The DUF493 domain-containing protein from Bacteroidota poses a problem of mixed chemistry. Its site combines methionines and a tyrosine, which reward burial, with acidic side chains, which are costly to strip of water without a polar partner.

Target sequence: MEDLEALLGRLREKLSEQSWPDVYFFKFIVPTDNEKIGMIYAMFDDSADIQMHESKSNKYTSVSIKTVMIDVESILDIYRKASKIEGIISL

The starting binder is a 117-residue nanobody: QVQLVESGGGLVQPGGSLRLSCAASRSISSNNPMGWYRQAPGKERESVASHFPGDKLYYADSVKGRFTISRDNAKNTVYLQMNSLKPEDTAVYYCTTISRREWETSWGQGTQVTVSS

The predicted pose of the binder on its target:
């Protein structure tokens, strides 16, 4: 498995090519579980626009977040938190 | 750490109604996900209803149309209105929230609901 910090280091390089604050889009996929979905919601404040969609089989839920992020490190910290959710896919 | 105290459980006949309440020890933002789980004897705990930010609601298929989750943020309280109760709804009901501060699930001690003739 690839190390999370190596992945985040590459993402940092790409994101540093643009100016912050700016709008950022997160998308996560989790096995459908209300606690996991709730933990995603709890990473963001009420200014974030959050939409969720269950797969046809209800086995997976995608959660899409549109929000203003103040800097690159705050984005990376969201991905670090998300990585602690079992079965999450961060897109 | 948020502490949660459930109340409103009891014994009720099939077809009856109960309203469960869950009071939080401190202010609960509308952005904190809140929910209800239940556990019947010999069964695994299951999600019953959840209130997500933006008034997004989840209900288990077995309770859709009969149960309604709601919140009163001024009272730091979440409710579960349970109508048309069936013996299969007999369980201990637990209130939950996920704190943004701790990023952890908090559980109440539970309240017993028994549906029996």
């Amino acid at each position: 498995m690839e190390d999370l910090e190596a992945l985040l280091g590459r993402l940092r390089e790409k994101l540093s090519e643009q100016s912050w604050p700016d709008v950022y889009f997160f998308k996560f996929i989790v096995p459908t579980d209300n606690e996991k979905i709730g933990m995603i919601y709890a990473m963001f404040d009420d200014s974030a626009d959050i939409q969720m969609h269950e797969s046809k089989s209800n086995k997976y839920t995608s959660v899409s977040i549109k929000t203003v992020m103040i800097d690159v490190e705050s984005i990376l910290d969201i991905y670090r938190k998300a990585s602690k959710i079992e079965g999450i896919i961060s897109l | 750490q948020v502490q949660l105290v459930e109340s409103g459980g009891g014994l009720v006949q099939p077809g009856g109604s109960l309203r469960l309440s869950c009071a939080a020890s401190r202010s609960i933002s509308s952005n904190n996900p809140m929910g209800w789980y239940r556990q019947a004897p010999g069964k695994e705990r299951e999600s019953v209803a959840s209130h997500f930010p933006g008034d997004k609601l989840y209900y288990a298929d077995s309770v859709k149309g009969r149960f309604t989750i709601s919140r009163d943020n001024a009272k730091n309280t979440v409710y579960l209105q349970m109508n048309s109760l069936k013996p299969e709804d007999t369980a201990v009901y637990y209130c939950t929230t996920i704190s943004r501060r701790e990023w952890e699930t908090s559980w109440g001690q539970g309240t017993q609901v028994t549906v029996s003739s």

Numbering runs sequentially along each chain rather than by an antibody scheme. Nothing here is assayed: all structures and effects on binding are a model's predictions. Each step mutates the reference, the best design so far, and mutations carry forward only when the variant replaces it.

## Step 1: F52L, R100Y

F52L trims a CDR2 ring, while R100Y makes a charged CDR3 position aromatic. The starting design has no reliable placement on the target, so its contacts are unknown. The pair likely disfavors complex formation. The variant's placement is also uncertain, leaving the loss unexplained.

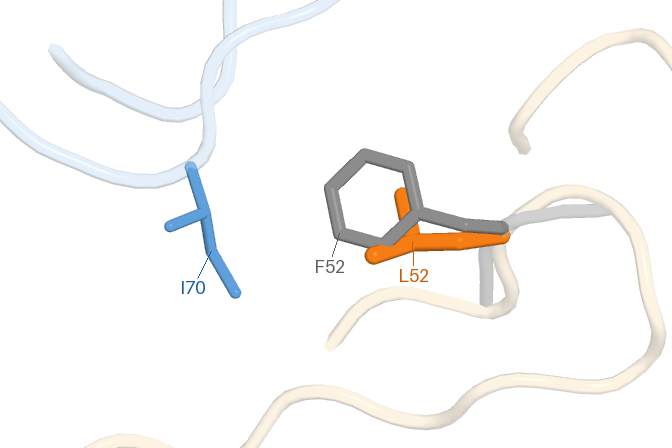
F52L near target Ile70, with the old binder overlaid on the new pose, the old side chain gray, the new orange and the target's residue blue. Dashes in these pictures mark polar contacts in a single prediction; the description keeps to bonds found in a majority of the models.

## Step 2: F52H

F52H puts a polar ring at the same unmapped CDR2 position. The target is expected to be bound worse than by the reference. No trustworthy contacts emerge, but both substitutions hint that phenylalanine's hydrophobic ring is useful.

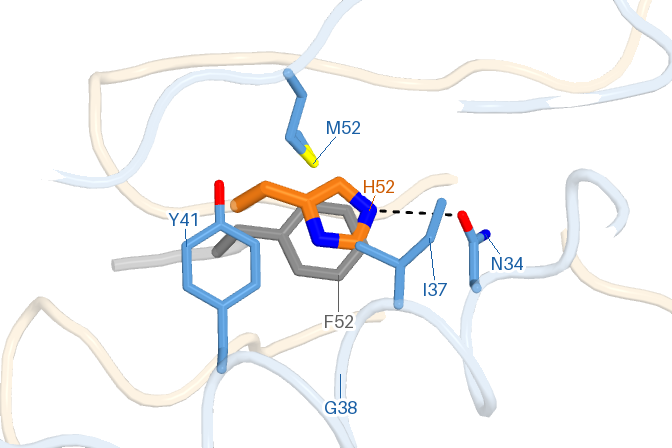
F52H with target Ile37, Tyr41 and Met52.

## Step 3: N31E, P33S

In CDR1, whose partners are unknown, N31E adds an acid and P33S frees the backbone. The modelled binder holds the target less firmly. Without a credible complex, neither mutation can be singled out.

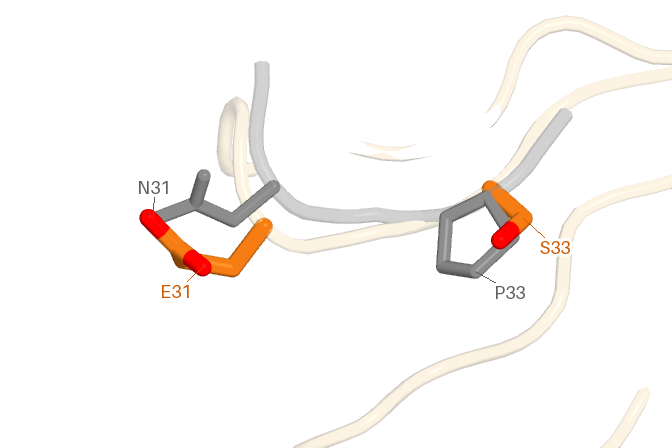
N31E and P33S, with the old binder overlaid on the new pose and no target residue close enough to draw.

## Step 4: P33R, P53R

Arginines replace prolines in CDR1 and CDR2, neither with established contacts. Predicted recognition is poorer than in the reference. Docking stays uncertain, so positive charge alone seems insufficient for this acidic site.

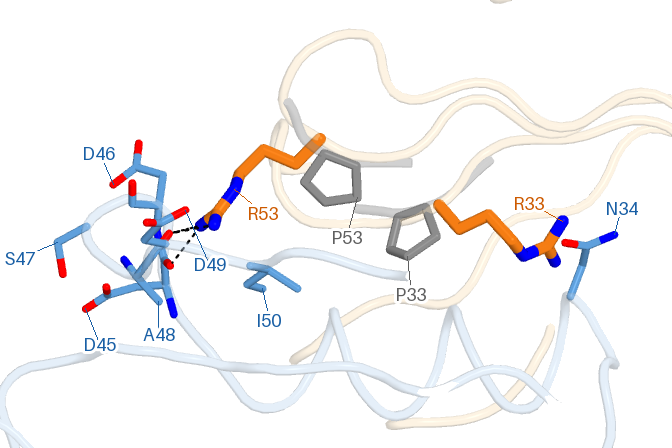
P33R and P53R with target Asn34, Asp45, Asp46 and Asp49.

## Step 5: G54K, K56T

These mutations effectively move a lysine along the still unplaced CDR2, leaving threonine behind. The prediction: a far better binder, and the new reference.

A defined complex appears. Binder Lys54 lies against target Asp46 and hydrogen-bonds to the backbone of Asp46 and Ala48, while binder Thr56 grazes target Tyr41 and Met52. The lysine plausibly anchors the loop, though removing Lys56 may also help.

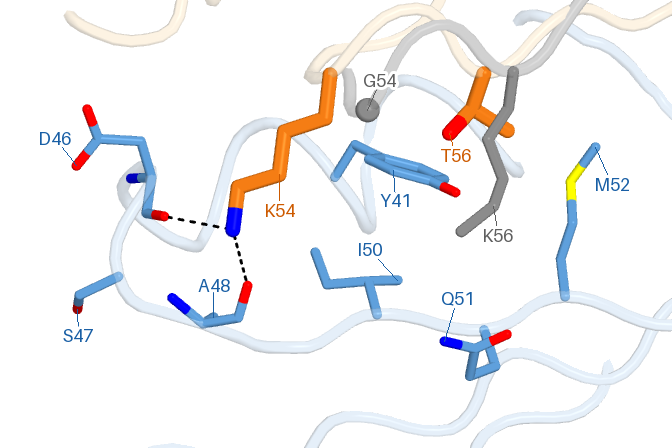
G54K and K56T with target Tyr41, Asp46, Ala48 and Met52.

## Step 6: R100P

R100P removes a CDR3 arginine that rests on target Ala42 and Asp45 and hydrogen-bonds to the Phe44 backbone. It likely disfavors complex formation strongly, and the binder's position becomes uncertain. Proline restricts the backbone and lacks an amide hydrogen, so it may distort the loop.

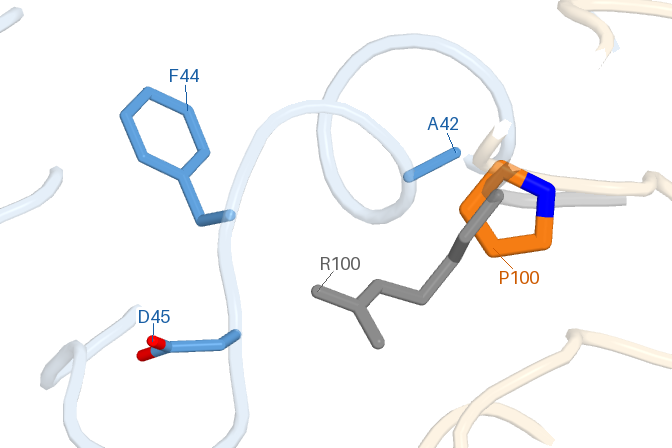
R100P with target Ala42, Phe44 and Asp45.

## Step 7: P33K, Y58F

P33K replaces a CDR1 proline touching target Gly38, and Y58F removes the hydroxyl from a CDR2 tyrosine against target Asn34 and Met52. The target is expected to be bound far worse, with no dependable geometry. Crowding by lysine or loss of the hydroxyl could be responsible.

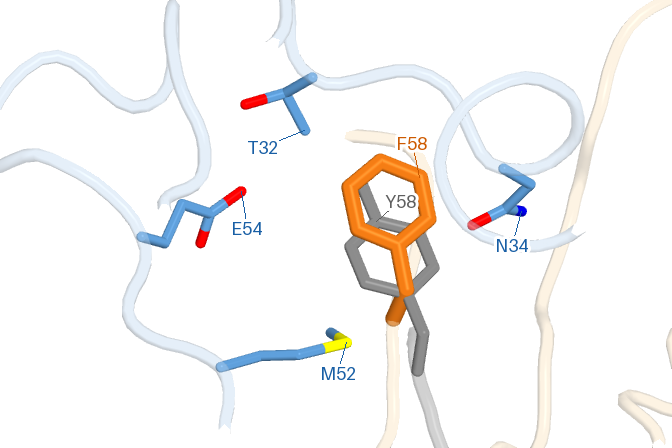
Y58F with target Thr32, Asn34, Met52 and Glu54.

## Step 8: Y58W

Y58W enlarges that same ring beside target Asn34 and Met52. The modelled binder holds the target far more firmly and becomes the reference.

Binder Trp58 keeps both partners, reaches target Thr32 and Glu54, and hydrogen-bonds to the latter. Indole probably suits this patch by combining a broad face with an NH donor.

Contacts also shift elsewhere. In the binder's framework, the Trp36 backbone bonds to target Asn34, while Tyr37 packs against target Asp33 and binder Ser47 bonds to it. Binder Ser50 and Phe52 stop packing against target Asn34, and binder Asp61 loses its hydrogen bond to target Asn58.

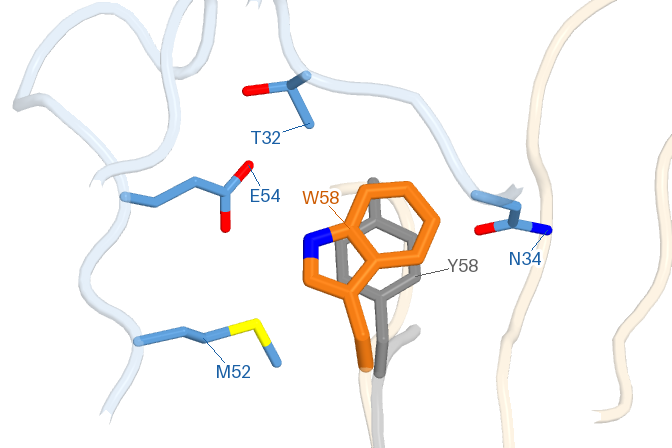
Y58W with target Thr32, Asn34, Met52 and Glu54.

## Step 9: P53F, T56P, W103Y

In CDR2, P53F replaces a proline against target Tyr41, and T56P a threonine brushing Tyr41 and Met52. In CDR3, W103Y shrinks a tryptophan that covers target Met39, Ala42, Met43, Lys81, Lys84 and Ile85 and hydrogen-bonds to the Met39 backbone. Predicted recognition is far poorer.

Binder Tyr103 keeps the bond but loses target Lys81, Lys84 and Ile85. Binder Phe53 adds target Asp45 and Asp46, and Pro56 finds no lasting partner. Despite other new contacts with target Asn34 and Ala42, framework Trp36 releases Asn34 and Tyr37 releases target Asp33. Reduced burial may contribute, but the three effects cannot be separated.

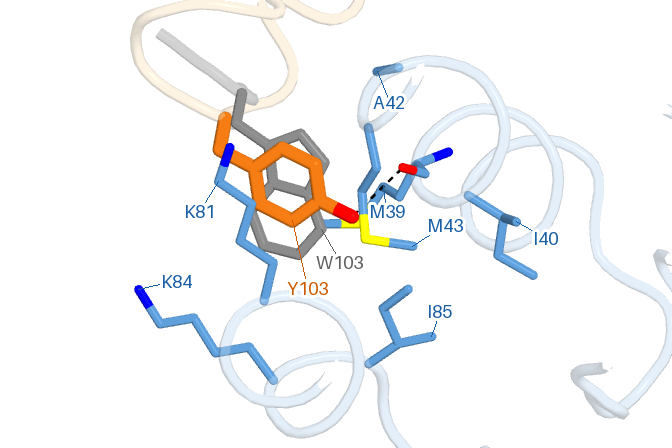
W103Y with target Met39, Met43, Lys81, Lys84 and Ile85.

## Step 10: N31S, S50T, I98L

N31S in CDR1 and S50T in CDR2 alter residues hydrogen-bonded to target Asp46 and Asn34, respectively. I98L reshapes a CDR3 side chain lying on target Glu35, Gly38 and Met39. The prediction: a far worse binder. No clear complex survives these conservative mutations, suggesting a close fit at one or more positions.

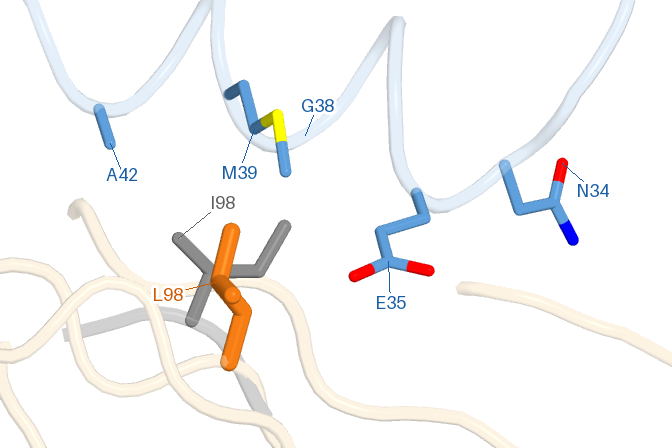
I98L with target Glu35, Gly38 and Met39.

## Step 11: S50D

S50D changes only the binder serine bonded to target Asn34. It likely disfavors complex formation strongly, and no contacts can be assigned. A larger, charged group may be hard to bury here, particularly near target Asp33 and Glu35.

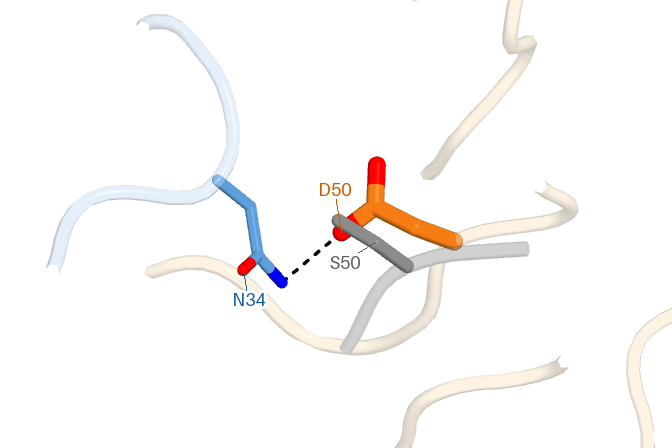
S50D with target Asn34.

## Step 12: F52Y, R100F

F52Y adds a hydroxyl to a ring nestled among target Ile37, Gly38, Tyr41 and Met52. R100F replaces the arginine contacting target Ala42, Phe44 and Asp45. The target is expected to be bound far worse, and docking becomes unreliable. A buried hydroxyl or a rigid ring in CDR3 could explain it.

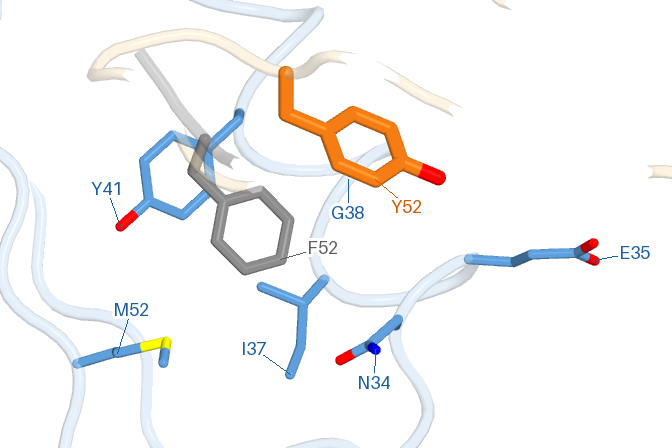
F52Y with target Ile37, Gly38, Tyr41 and Met52.

## Step 13: S50R, R100A, E104N

S50R enlarges the serine bonded to target Asn34, R100A truncates the arginine at target Ala42, Phe44 and Asp45, and E104N neutralizes a CDR3 residue skimming target Met39. The modelled binder holds the target far less firmly and has no settled orientation. Crowding at position 50 would fit the earlier variants there, though it is not isolated.

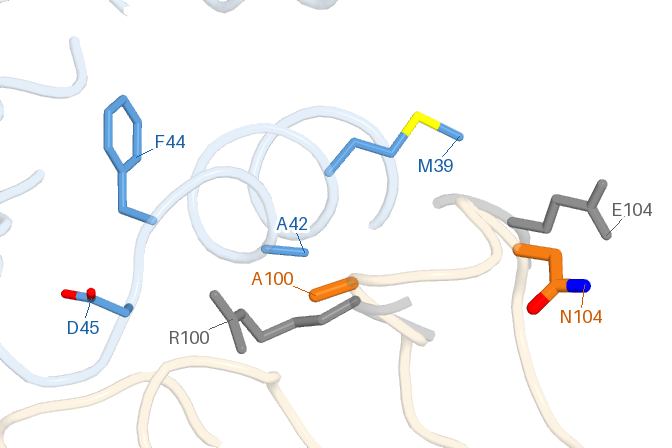
R100A and E104N with target Met39, Ala42, Phe44 and Asp45.

## Step 14: W103D

W103D substitutes a small acid for the tryptophan spanning the target helices that carry Met39 and Ile85. Predicted recognition is far poorer, with no convincing complex. As the tyrosine variant also hints, this patch seems to need a large hydrophobic ring.

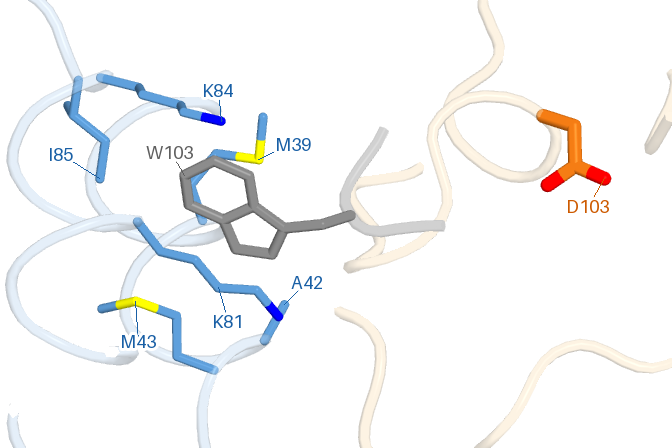
W103D overlaid on the earlier design's pose, with target Met39, Met43, Lys84 and Ile85.

## Step 15: P53Y, R100L

P53Y replaces the proline against target Tyr41, and R100L the arginine at target Ala42, Phe44 and Asp45. The prediction: a far worse binder, whose contacts cannot be read. Every variant lacking Pro53 has lost ground, so it may shape CDR2, but it has never changed alone.

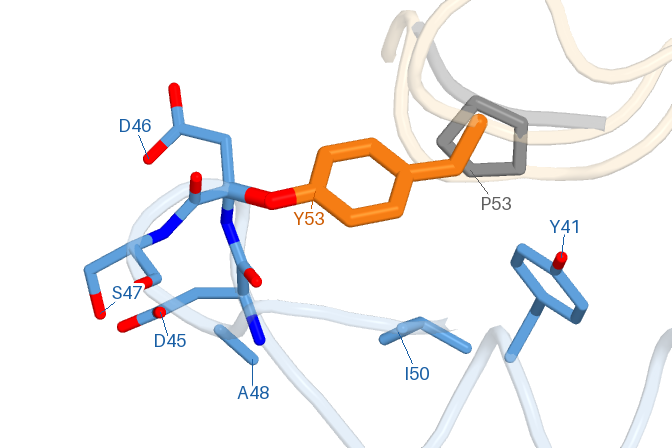
P53Y with target Tyr41, Asp45 and Asp46.

## Step 16: N31L, P33S, R100A

N31L replaces the asparagine bonded to target Asp46, P33S the proline on target Gly38, and R100A the arginine at target Ala42, Phe44 and Asp45. The combination likely favors complex formation and becomes the reference.

Binder Leu31 lies along target Asp45 and Asp46, binder Ser33 grazes target Gly38 and Tyr41, and binder Ala100 keeps only target Ala42. Target Asn34 now packs against binder Ser50 instead of bonding to it, and loses contact with binder Trp58. These contacts do not clearly explain the gain. Arg100 appears dispensable here, supporting a backbone explanation for step 6. P33S and R100A both featured in losing variants, so a losing combination need not rule out its members.

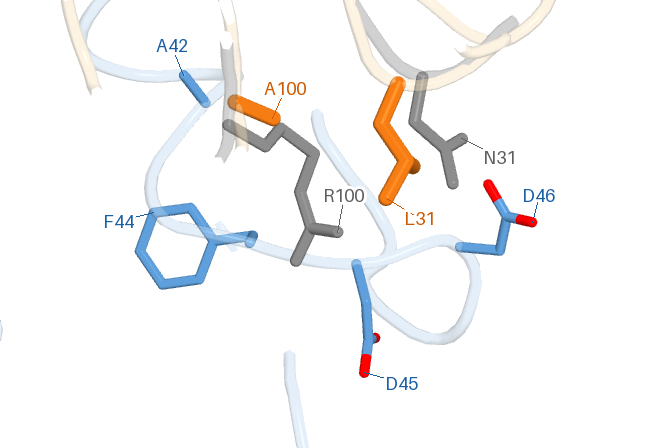
R100A and N31L with target Ala42, Phe44, Asp45 and Asp46.

## What the predictions favor

The best design carries N31L, P33S, G54K, K56T, Y58W and R100A. It is predicted to bind far better than the start, through a confidently modelled interface.

Final sequence: QVQLVESGGGLVQPGGSLRLSCAASRSISSLNSMGWYRQAPGKERESVASHFPKDTLWYADSVKGRFTISRDNAKNTVYLQMNSLKPEDTAVYYCTTISAREWETSWGQGTQVTVSS

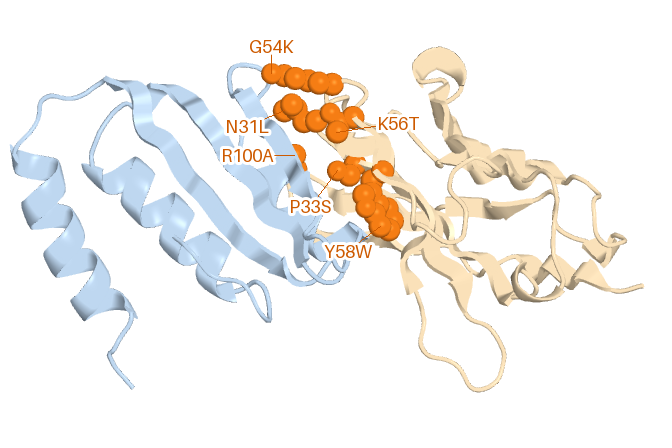
The final complex, with the target pale blue, the binder pale orange and side chains differing from the start as orange spheres.

The predictions favor aromatic anchors on the binder: Trp103 across the target's Met39, Met43 and Ile85 patch, Trp58 on target Met52 and Glu54, and Phe52 against target Ile37 and Tyr41. Both tryptophans pair burial with a hydrogen bond, and single mutations support all three choices.

Around them, the predictions favor polar partners: binder Lys54, introduced with Thr56, at the target's Asp46 loop, and framework Tyr37 and Ser47 at target Asp33 and Asn34. Binder position 50 fares best as a small serine. Pro53, Ile98 and the Leu31, Ser33 and Ala100 set are supported only by combined mutations.

The changes to avoid, by these predictions, are shrinking Trp103, replacing Phe52, adding bulk or charge at position 50, putting proline at 100 and, less certainly, placing large side chains at 53.